Q: The target is the phage gp6-like head-tail connector protein from Bacillota.

Target sequence: MTDLVKVKKDFITLSSLSEEEAGKYESLIYMETEYINSLLKNDGDENKNTVVFLCAARAYYQYVLTNQSEGITSFKAGDVSYSIDTSSNLENAKAICNFAFEQCTSLIKDKGFAFEAV

Starting minibinder: GSSSSEIQAALALAAFLIKRFAEGEDEDDEEDKEFARRILEFMREVAKGELAEVIDEVEKLVDKKS

A model of the two together, with the target as the first chain:
């Protein structure tokens, strides 16, 4: 099974939650991870970084969908700070999930609702 | 870009990459770098020419990890 510690780390980064707050979503993280793992063609792919990120991105999308909450609100690139518009968090989460899925299409069985719309 | 949500997705991914690569260990994982480059390509596509400076900075960070 995919390393849930790594999945939770990526989920925390996406959500900007504290580790303690992210702990409330361990069942969600487990559930999305188990689902994605059931779709993998090969056992050896479960800990690829793209699979870890897909699990986290899906958990993050479900988190935003059910919480209508804030995601990442700001960050730095070099010495420049940027702000993220929280009113777009659901669309952002969906775009990230679609991207994450595209990176995994060769690893995923040809069938599954998760491939069509998130 | 064509919509602010695509720009925000690119910004969220930039934040993710910066946190993962700038604050991570010295270790280099070719799988991590390959995945990061695919994320950068996506960011360029959704930003449609915007955020070039951010994307360039993140790319430099990813490429400097070895």
């Amino acid at each position: 099974m995919t390393d849930l510690v790594k999945v939770k780390k990526d989920f925390i980064t996406l959500s900007s939650l504290s580790e303690e707050e992210a702990g409330k979503y361990e069942s969600l993280i487990y559930m999305e991870t188990e689902y994605i793992n059931s779709l993998l063609k090969n056992d050896g792919d479960e800990n690829k970084n793209t699979v870890v990120f897909l699990c986290a991105a899906r958990a993050y999308y479900q988190y935003v969908l059910t919480n209508q909450s804030e995601g990442i609100t700001s960050f730095k690139a070099g010495d420049v700070s940027y702000s993220i518009d929280t009113s777009s968090n659901l669309e952002n989460a969906k775009a990230i999930c679609n991207f994450a899925f595209e990176q995994c299409t060769s690893l995923i069985k040809d069938k599954g609702f998760a491939f069509e719309a998130v | 870009g064509s919509s602010s949500s695509e720009i925000q997705a690119a910004l969220a991914l930039a934040a993710f990459l910066i946190k993962r690569f700038a604050e991570g260990e010295d270790e280099d994982d070719e799988e991590d770098k390959e995945f990061a480059r695919r994320i950068l390509e996506f960011m360029r596509e959704v930003a449609k020419g915007e955020l070039a400076e951010v994307i360039d900075e993140v790319e430099k960070l990813v490429d400097k990890k070895s």

A: All structures and outcomes here are computed predictions, with no experimental confirmation.

Q: Is binding up, down or flat after the binder changes Phe16Leu and Asp29Glu?

A: Flat, as predicted. In helix 1, Leu16 keeps the ring's contacts with target Asp10 and Phe53 and trades Thr13 for Leu14. Loop residue 29 loses its faint touch on target Asn49, and binder Leu13 leaves target Ile96. The starting sequence remains the working design.

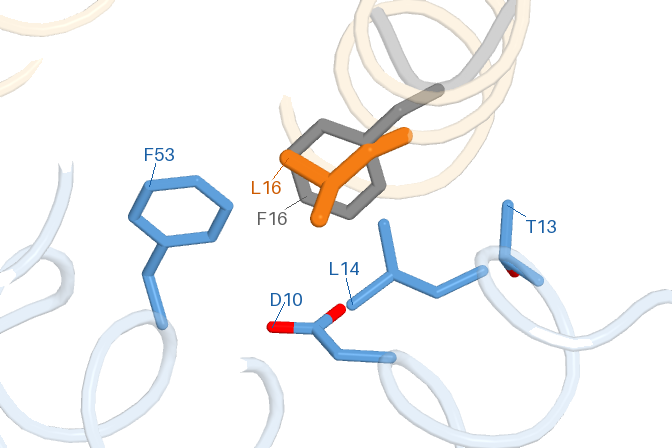
Phe16Leu beside target Asp10, Thr13, Leu14 and Phe53, with the old side chain gray, the new one orange and the target's residues blue. In every panel, a dashed line is a polar contact in that particular model; the discussion ignores those that don't recur across predictions.

Q: Is Ile39Leu harmful or helpful to the complex?

A: Neither; it is modelled as roughly neutral and is not kept. Both side chains rest against target Phe99 from helix 2, so either hydrophobic shape seems to serve.

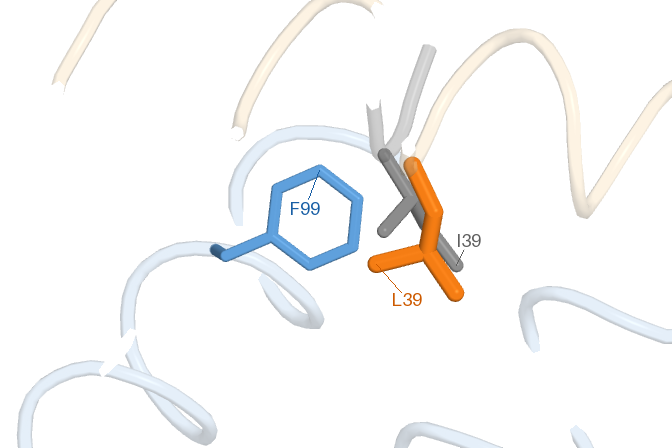
Ile39Leu beside target Phe99.

Q: What consequence does pairing Leu11Tyr with Ile39Leu have?

A: Predicted binding is about unchanged, so neither is kept. Leu11 lies against target Phe75, Tyr82 and Ile84, whereas Tyr11 finds no lasting partner. Leu39 still meets target Phe99. The contacts don't explain why the loss costs so little.

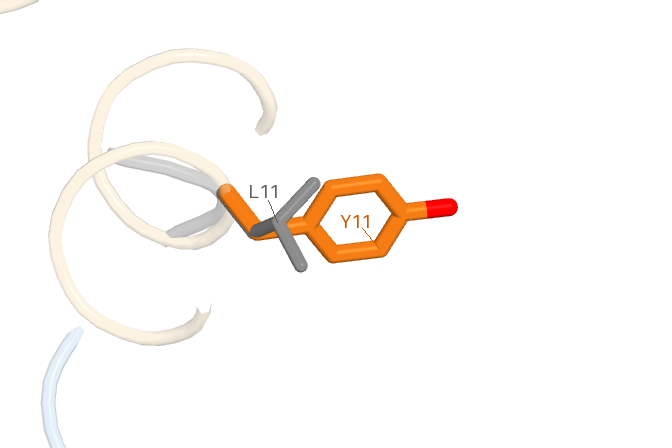
Leu11Tyr, with the old binder laid onto the new pose and no target residue near enough to draw.

Q: Suppose I introduce Leu13Ile. What happens to binding?

A: It is expected to stay put. Ile13 retains target Ile96 and adds Phe99, while binder Lys19 reaches target Ile72. The added contact brings no clear benefit, and Leu13 stays.

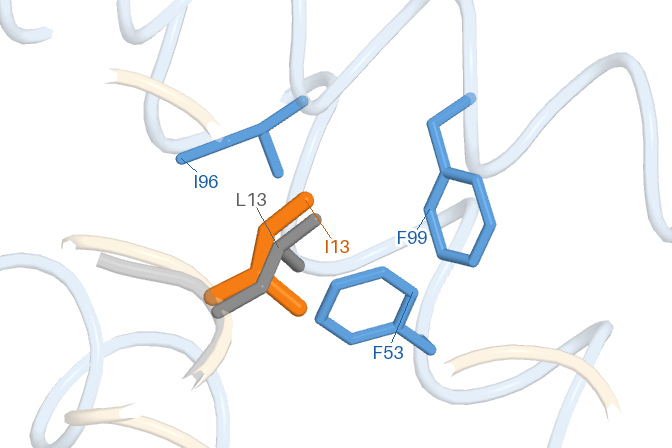
Leu13Ile among target Phe53, Ile96 and Phe99.

Q: Up, down or flat after Gln8Asp and Asp32Lys?

A: Flat in the prediction. The shorter Asp8 loses a hydrogen bond to target Asp85's backbone, keeping Ile84 and meeting Asn92. Lys32 touches target Asn49 without the former hydrogen bond. New contacts may compensate: binder Glu25 forms a salt bridge with target Lys9, and binder Leu51 meets target Tyr82. Neither change carries forward.

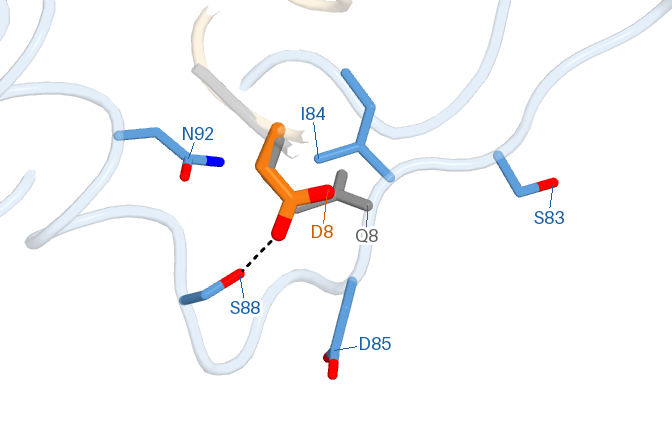
Gln8Asp near target Ile84, Asp85 and Asn92.

Q: Do Ala9Ser and Glu57Asn help or harm?

A: They are computed to be roughly neutral, and are dropped. Ser9 hydrogen-bonds to target Asn92, as alanine's backbone already does. In helix 3, Asn57 replaces a glancing contact with target Gly78 by settling against Ala77 and bonding to its backbone.

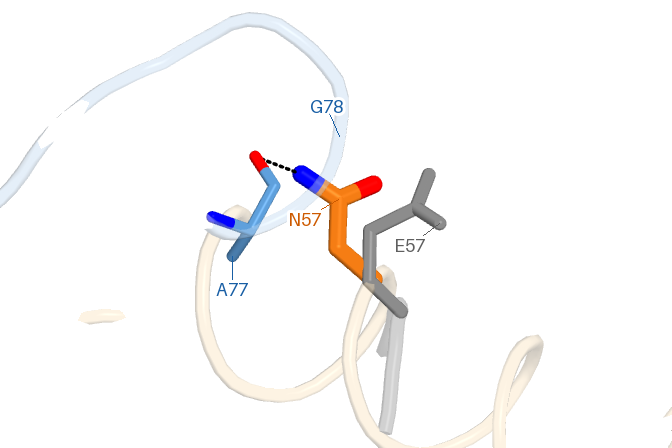
Glu57Asn beside target Ala77 and Gly78.

Q: What does Ala12Arg do to binding?

A: Essentially nothing, by prediction. Ala12 only grazes target Ile84 and Ile96. Arginine lies against both, plus Tyr60, and hydrogen-bonds to target Tyr60, Asn89 and Asn92. The cost of partly burying a charge may cancel those gains. Ala12 stays.

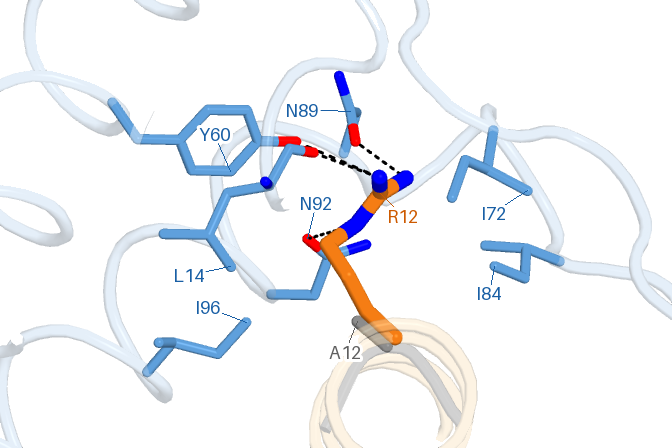
Ala12Arg among target Tyr60, Ile84, Asn89, Asn92 and Ile96.

Q: If I introduce Ile18Arg and Glu31Val, what happens?

A: Modelled binding stays put. Arg18 preserves the contact with target Phe75 and bonds to Lys76's backbone, while Val31 gives up a hydrogen bond to target Asn49's backbone. Binder Leu51 also meets target Tyr82. Gains and losses may balance, and the pair is set aside.

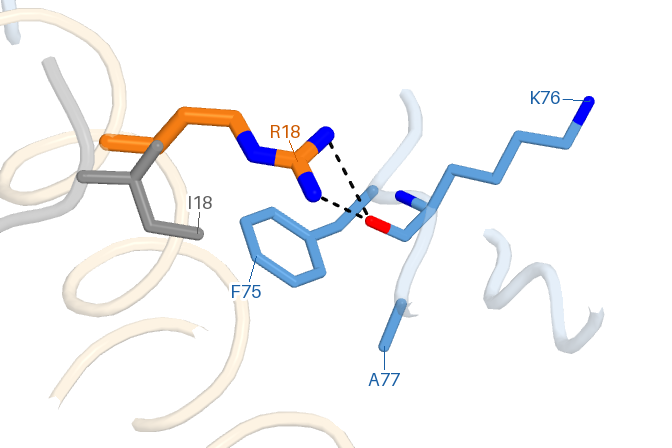
Ile18Arg beside target Phe75, Lys76 and Ala77.

Q: Is binding up, down or flat with Phe16Leu and Glu31Phe?

A: The prediction is flat. Leu16 keeps target Phe53 and gains Leu14 but leaves Asp10 and Thr13. Phe31 leans on target Asn49, which loses its hydrogen bonds to binder residues 31 and 32. Those bonds appear dispensable in this setting. Neither change is kept.

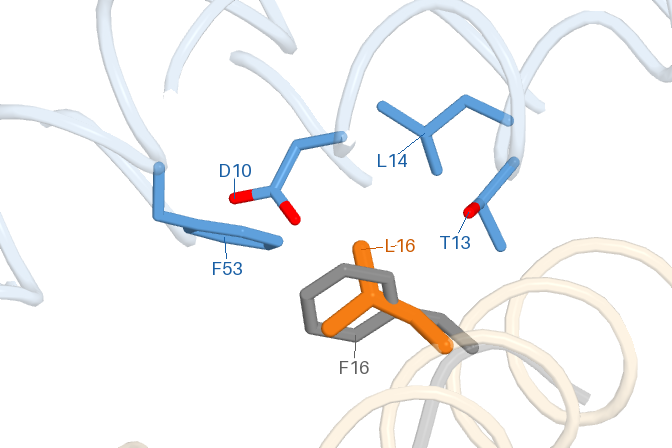
Phe16Leu with target Asp10, Thr13, Leu14 and Phe53.

Q: Is Gln8Arg helpful or harmful?

A: Neither, as modelled. Arginine exchanges the backbone hydrogen bond at target Asp85 for a salt bridge, bonds to Ser88, and shifts from Ile84 to Asn92. Binder Leu11 loses target Tyr82. It looks like an even trade, and Gln8 stays.

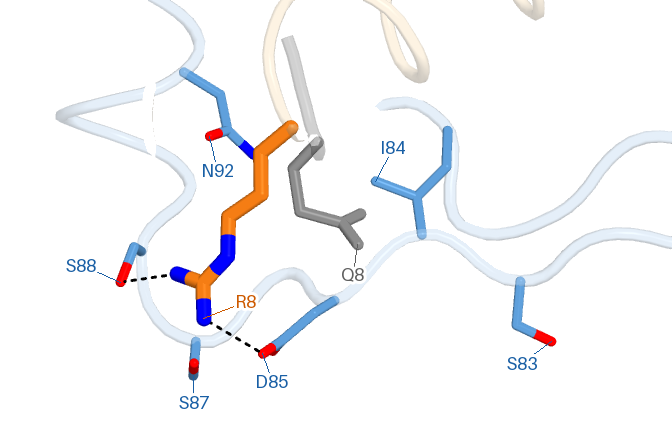
Gln8Arg near target Ile84, Asp85, Ser88 and Asn92.

Q: What follows from Ala14Ile with Val54Ile?

A: Expected binding is about the same. Residue 14 meets target Phe75 either way. Ile54 keeps target Ala77 and swaps Tyr82 for Phe75 and Val80, while binder Leu51 picks up Tyr82. Extra bulk along these strands seems to add little, and neither change is retained.

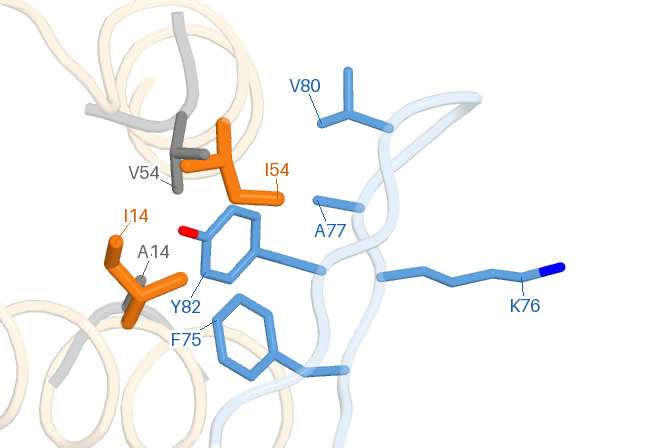
Val54Ile and Ala14Ile beside target Phe75, Ala77, Val80 and Tyr82.

Q: Say I introduce Phe42Tyr. What happens to binding?

A: Predicted binding increases, and Tyr42 enters the working design. Both rings sit against target Phe99 from helix 2, the hydroxyl shows no hydrogen bond to the target, and binder Leu11 loses target Tyr82. The contacts don't account for the gain.

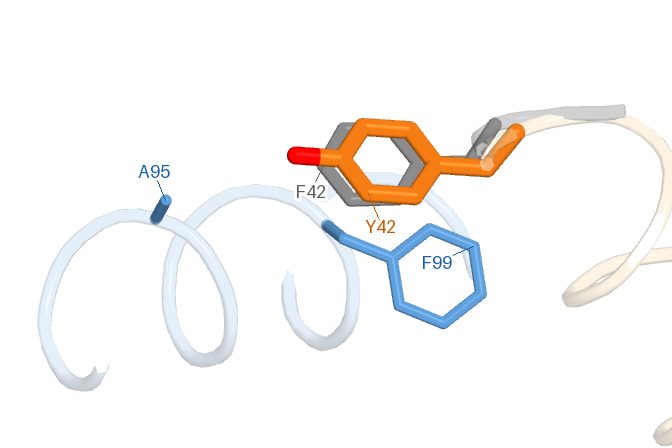
Phe42Tyr beside target Ala95 and Phe99.

Q: Up, down or flat after Leu13Arg and Ile18Leu?

A: Far down in the prediction, and both are discarded. In the working design, Leu13 touches target Ile96, and Ile18 touches target Phe75 and Ala77. The variant cannot be placed reliably, so its contacts are unknown. A charge facing a hydrophobic patch is a plausible cause, but this step doesn't separate the changes.

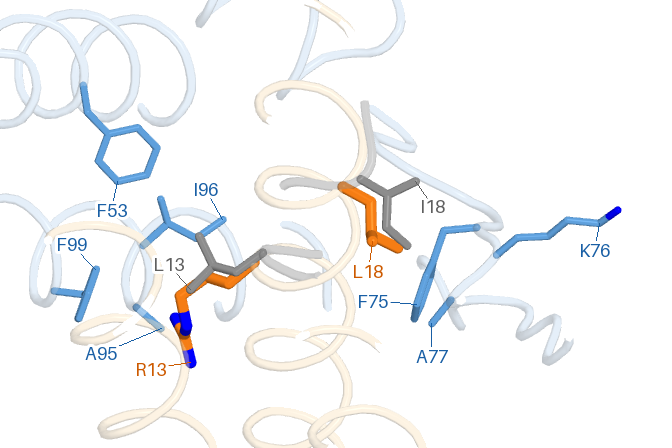
Ile18Leu and Leu13Arg with target Phe53, Phe75, Ala77, Ile96 and Phe99.

Q: Does Leu11Lys harm or help the complex?

A: It is computed as roughly neutral and isn't adopted here. Leucine contacts target Phe75 and Ile84, while lysine just brushes Ile84. Binder Ser5 and Gln8 lose contacts with target Glu91 and Asp85, respectively. Binder Lys19 gains a hydrogen bond to target Ser16, but binder Arg20 nears the like charge of target Lys9.

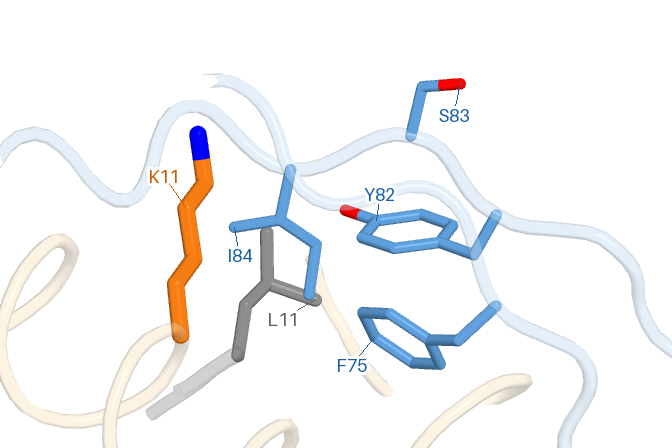
Leu11Lys near target Phe75, Tyr82, Ser83 and Ile84.

Q: What consequence do Ala12Val and Phe16Tyr have?

A: Binding is predicted to strengthen, and both join the working design. Val12 fits against target Ile84 and Ile96, which alanine hardly reaches. Tyr16 keeps the ring's contacts with target Asp10, Thr13, Leu14 and Phe53 and adds a hydrogen bond to Asp10. Better hydrophobic filling, the new bond or both could be responsible.

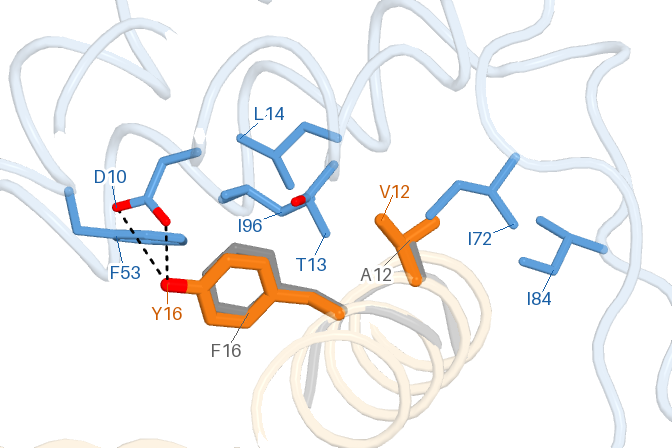
Phe16Tyr and Ala12Val among target Asp10, Thr13, Phe53, Ile84 and Ile96.

Q: What if I now introduce Leu11Lys with Asp28Val?

A: Modelled binding increases, and both carry forward. Lys11 keeps leucine's contacts with target Phe75 and Ile84 and bonds to Ser83's backbone, which suits a long chain with a polar tip. Loop residue 28 has no stable target contact in either form. Binder Gln8 gains target Asn92 and binder Arg38 bonds to target Gln103's backbone, while binder Leu13 and Phe35 lose target Ile96 and Asn49, respectively. Leu11Lys alone is neutral in the earlier design, so the gain may depend on Val28 or on having Val12 and Tyr16.

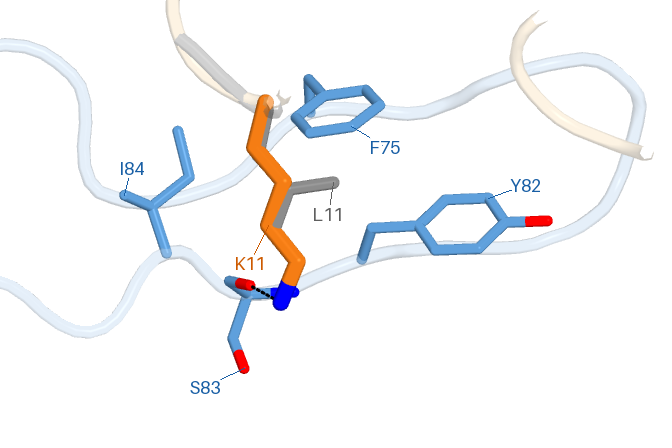
Leu11Lys beside target Phe75, Ser83 and Ile84.

Q: Is binding up, down or flat after Glu31Asp and Glu57Asn?

A: Down, by prediction, so both glutamates stay. Glu31 contacts target Lys48 and Asn49 and bonds to the latter's backbone, whereas Asp31 only skims Asn49. Glu57 rests on target Ala77 and Gly78, whereas Asn57 scarcely reaches Ala77. Among other shifts, binder Arg38 loses its bond to target Gln103. Shorter reach may matter, though earlier steps tolerate Asn57 and the loss of Glu31's bond, so any such need depends on context.

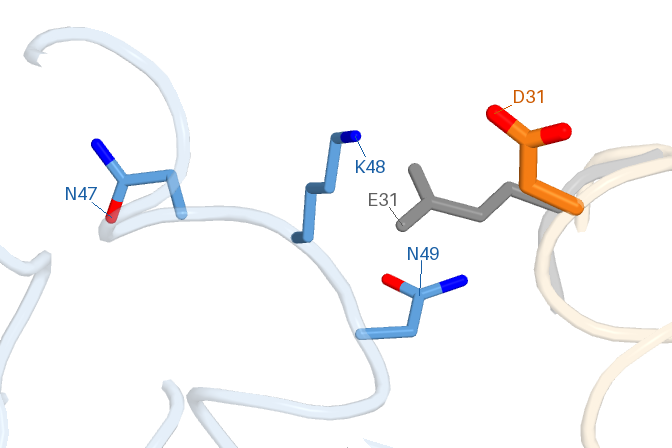
Glu31Asp beside target Asn47, Lys48 and Asn49.

Q: Are Val12Ile and Ala15Arg harmful or helpful?

A: Harmful in the model, and neither is kept. Ile12 adds target Asn92 to valine's contacts. Ala15 sits against target Ile72 and Phe75; arginine trades Ile72 for Ile84 and bonds to target Ser16 and Leu14's backbone. Other contacts rearrange, with binder Gln8, Leu13 and Glu31 losing target Asn92, Phe53 and Lys48, respectively. The combined bulk may disturb how helix 1 sits.

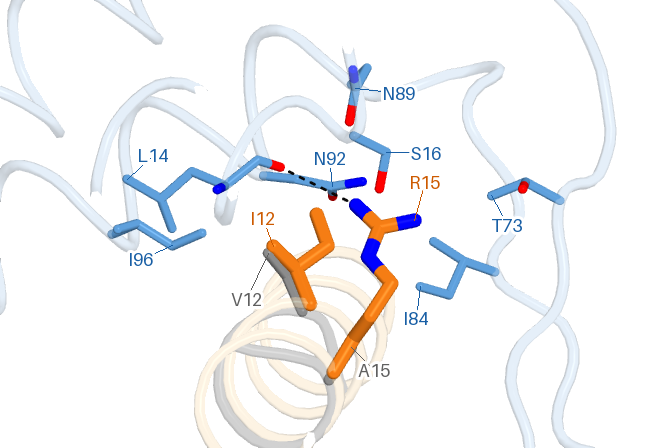
Val12Ile and Ala15Arg among target Leu14, Ser16, Ile84, Asn92 and Ile96.

Q: What do Val12Trp and Asp26His do to binding?

A: Predicted binding becomes far weaker, and both are dropped. Trp12 extends beyond target Ile84 and Ile96 to Tyr60, Gly71, Ile72, Asn89 and Asn92, and bonds to Leu14's backbone. His26 still touches target Lys9 but forfeits aspartate's salt bridge, and binder Arg38 loses its bond to target Gln103. Since flexible arginine is tolerated at position 12 earlier, the rigid ring or the lost salt bridge is a likelier cause than size alone.

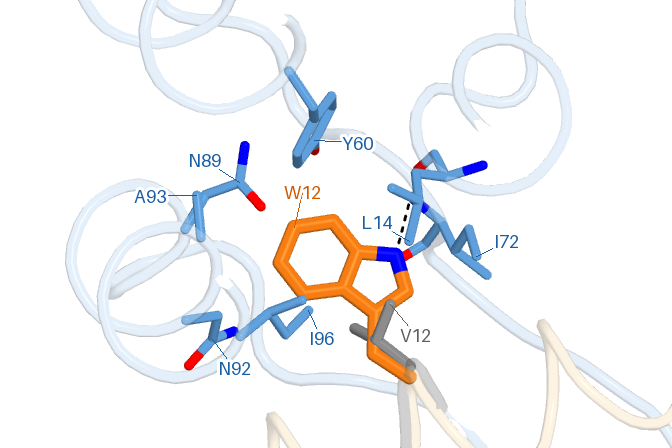
Val12Trp among target Leu14, Tyr60, Ile72, Asn89, Asn92 and Ile96.

Q: Which design is best overall?

A: The one carrying Leu11Lys, Ala12Val, Phe16Tyr, Asp28Val and Phe42Tyr. It is predicted to bind far better than the start, with a confidently modelled interface.

Final sequence: GSSSSEIQAAKVLAAYLIKRFAEGEDEVDEEDKEFARRILEYMREVAKGELAEVIDEVEKLVDKKS

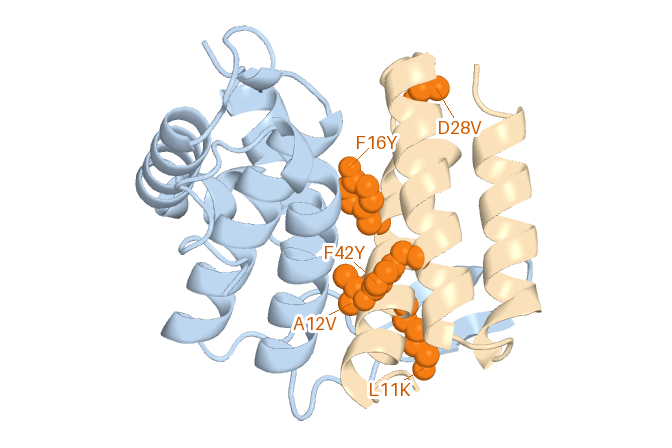
The final complex, with the target pale blue, the binder pale orange and side chains that differ from the start as orange spheres.

Q: What does this target want from a binder?

A: The predictions favor a hydrophobic face edged with polar contacts. On helix 1, that means compact Val12 against target Ile84 and Ile96, Leu13 against target Phe53 and Phe99, and Ala14, Ala15 and Ile18 around target Phe75. Tyr16 and Lys11 combine nonpolar contact with hydrogen bonds to target Asp10 and Ser83, respectively, though each arrives with another change.

On helix 2, Phe35, Ile39 and Tyr42 gather around target Phe99, and tyrosine over phenylalanine at 42 is the only gain traced to a single change. On helix 3, Val54 covers target Phe75 and Tyr82. At the edges, the favored design keeps Asp26 by target Lys9, and long glutamates at 31 and 57 by target Asn49 and Ala77.

The predictions disfavor Arg13 with Leu18 and Trp12 with His26 most strongly, followed by added bulk at both 12 and 15 or shortening of both glutamates. These warnings apply to pairs, and extra contacts alone are a poor guide to better predicted binding.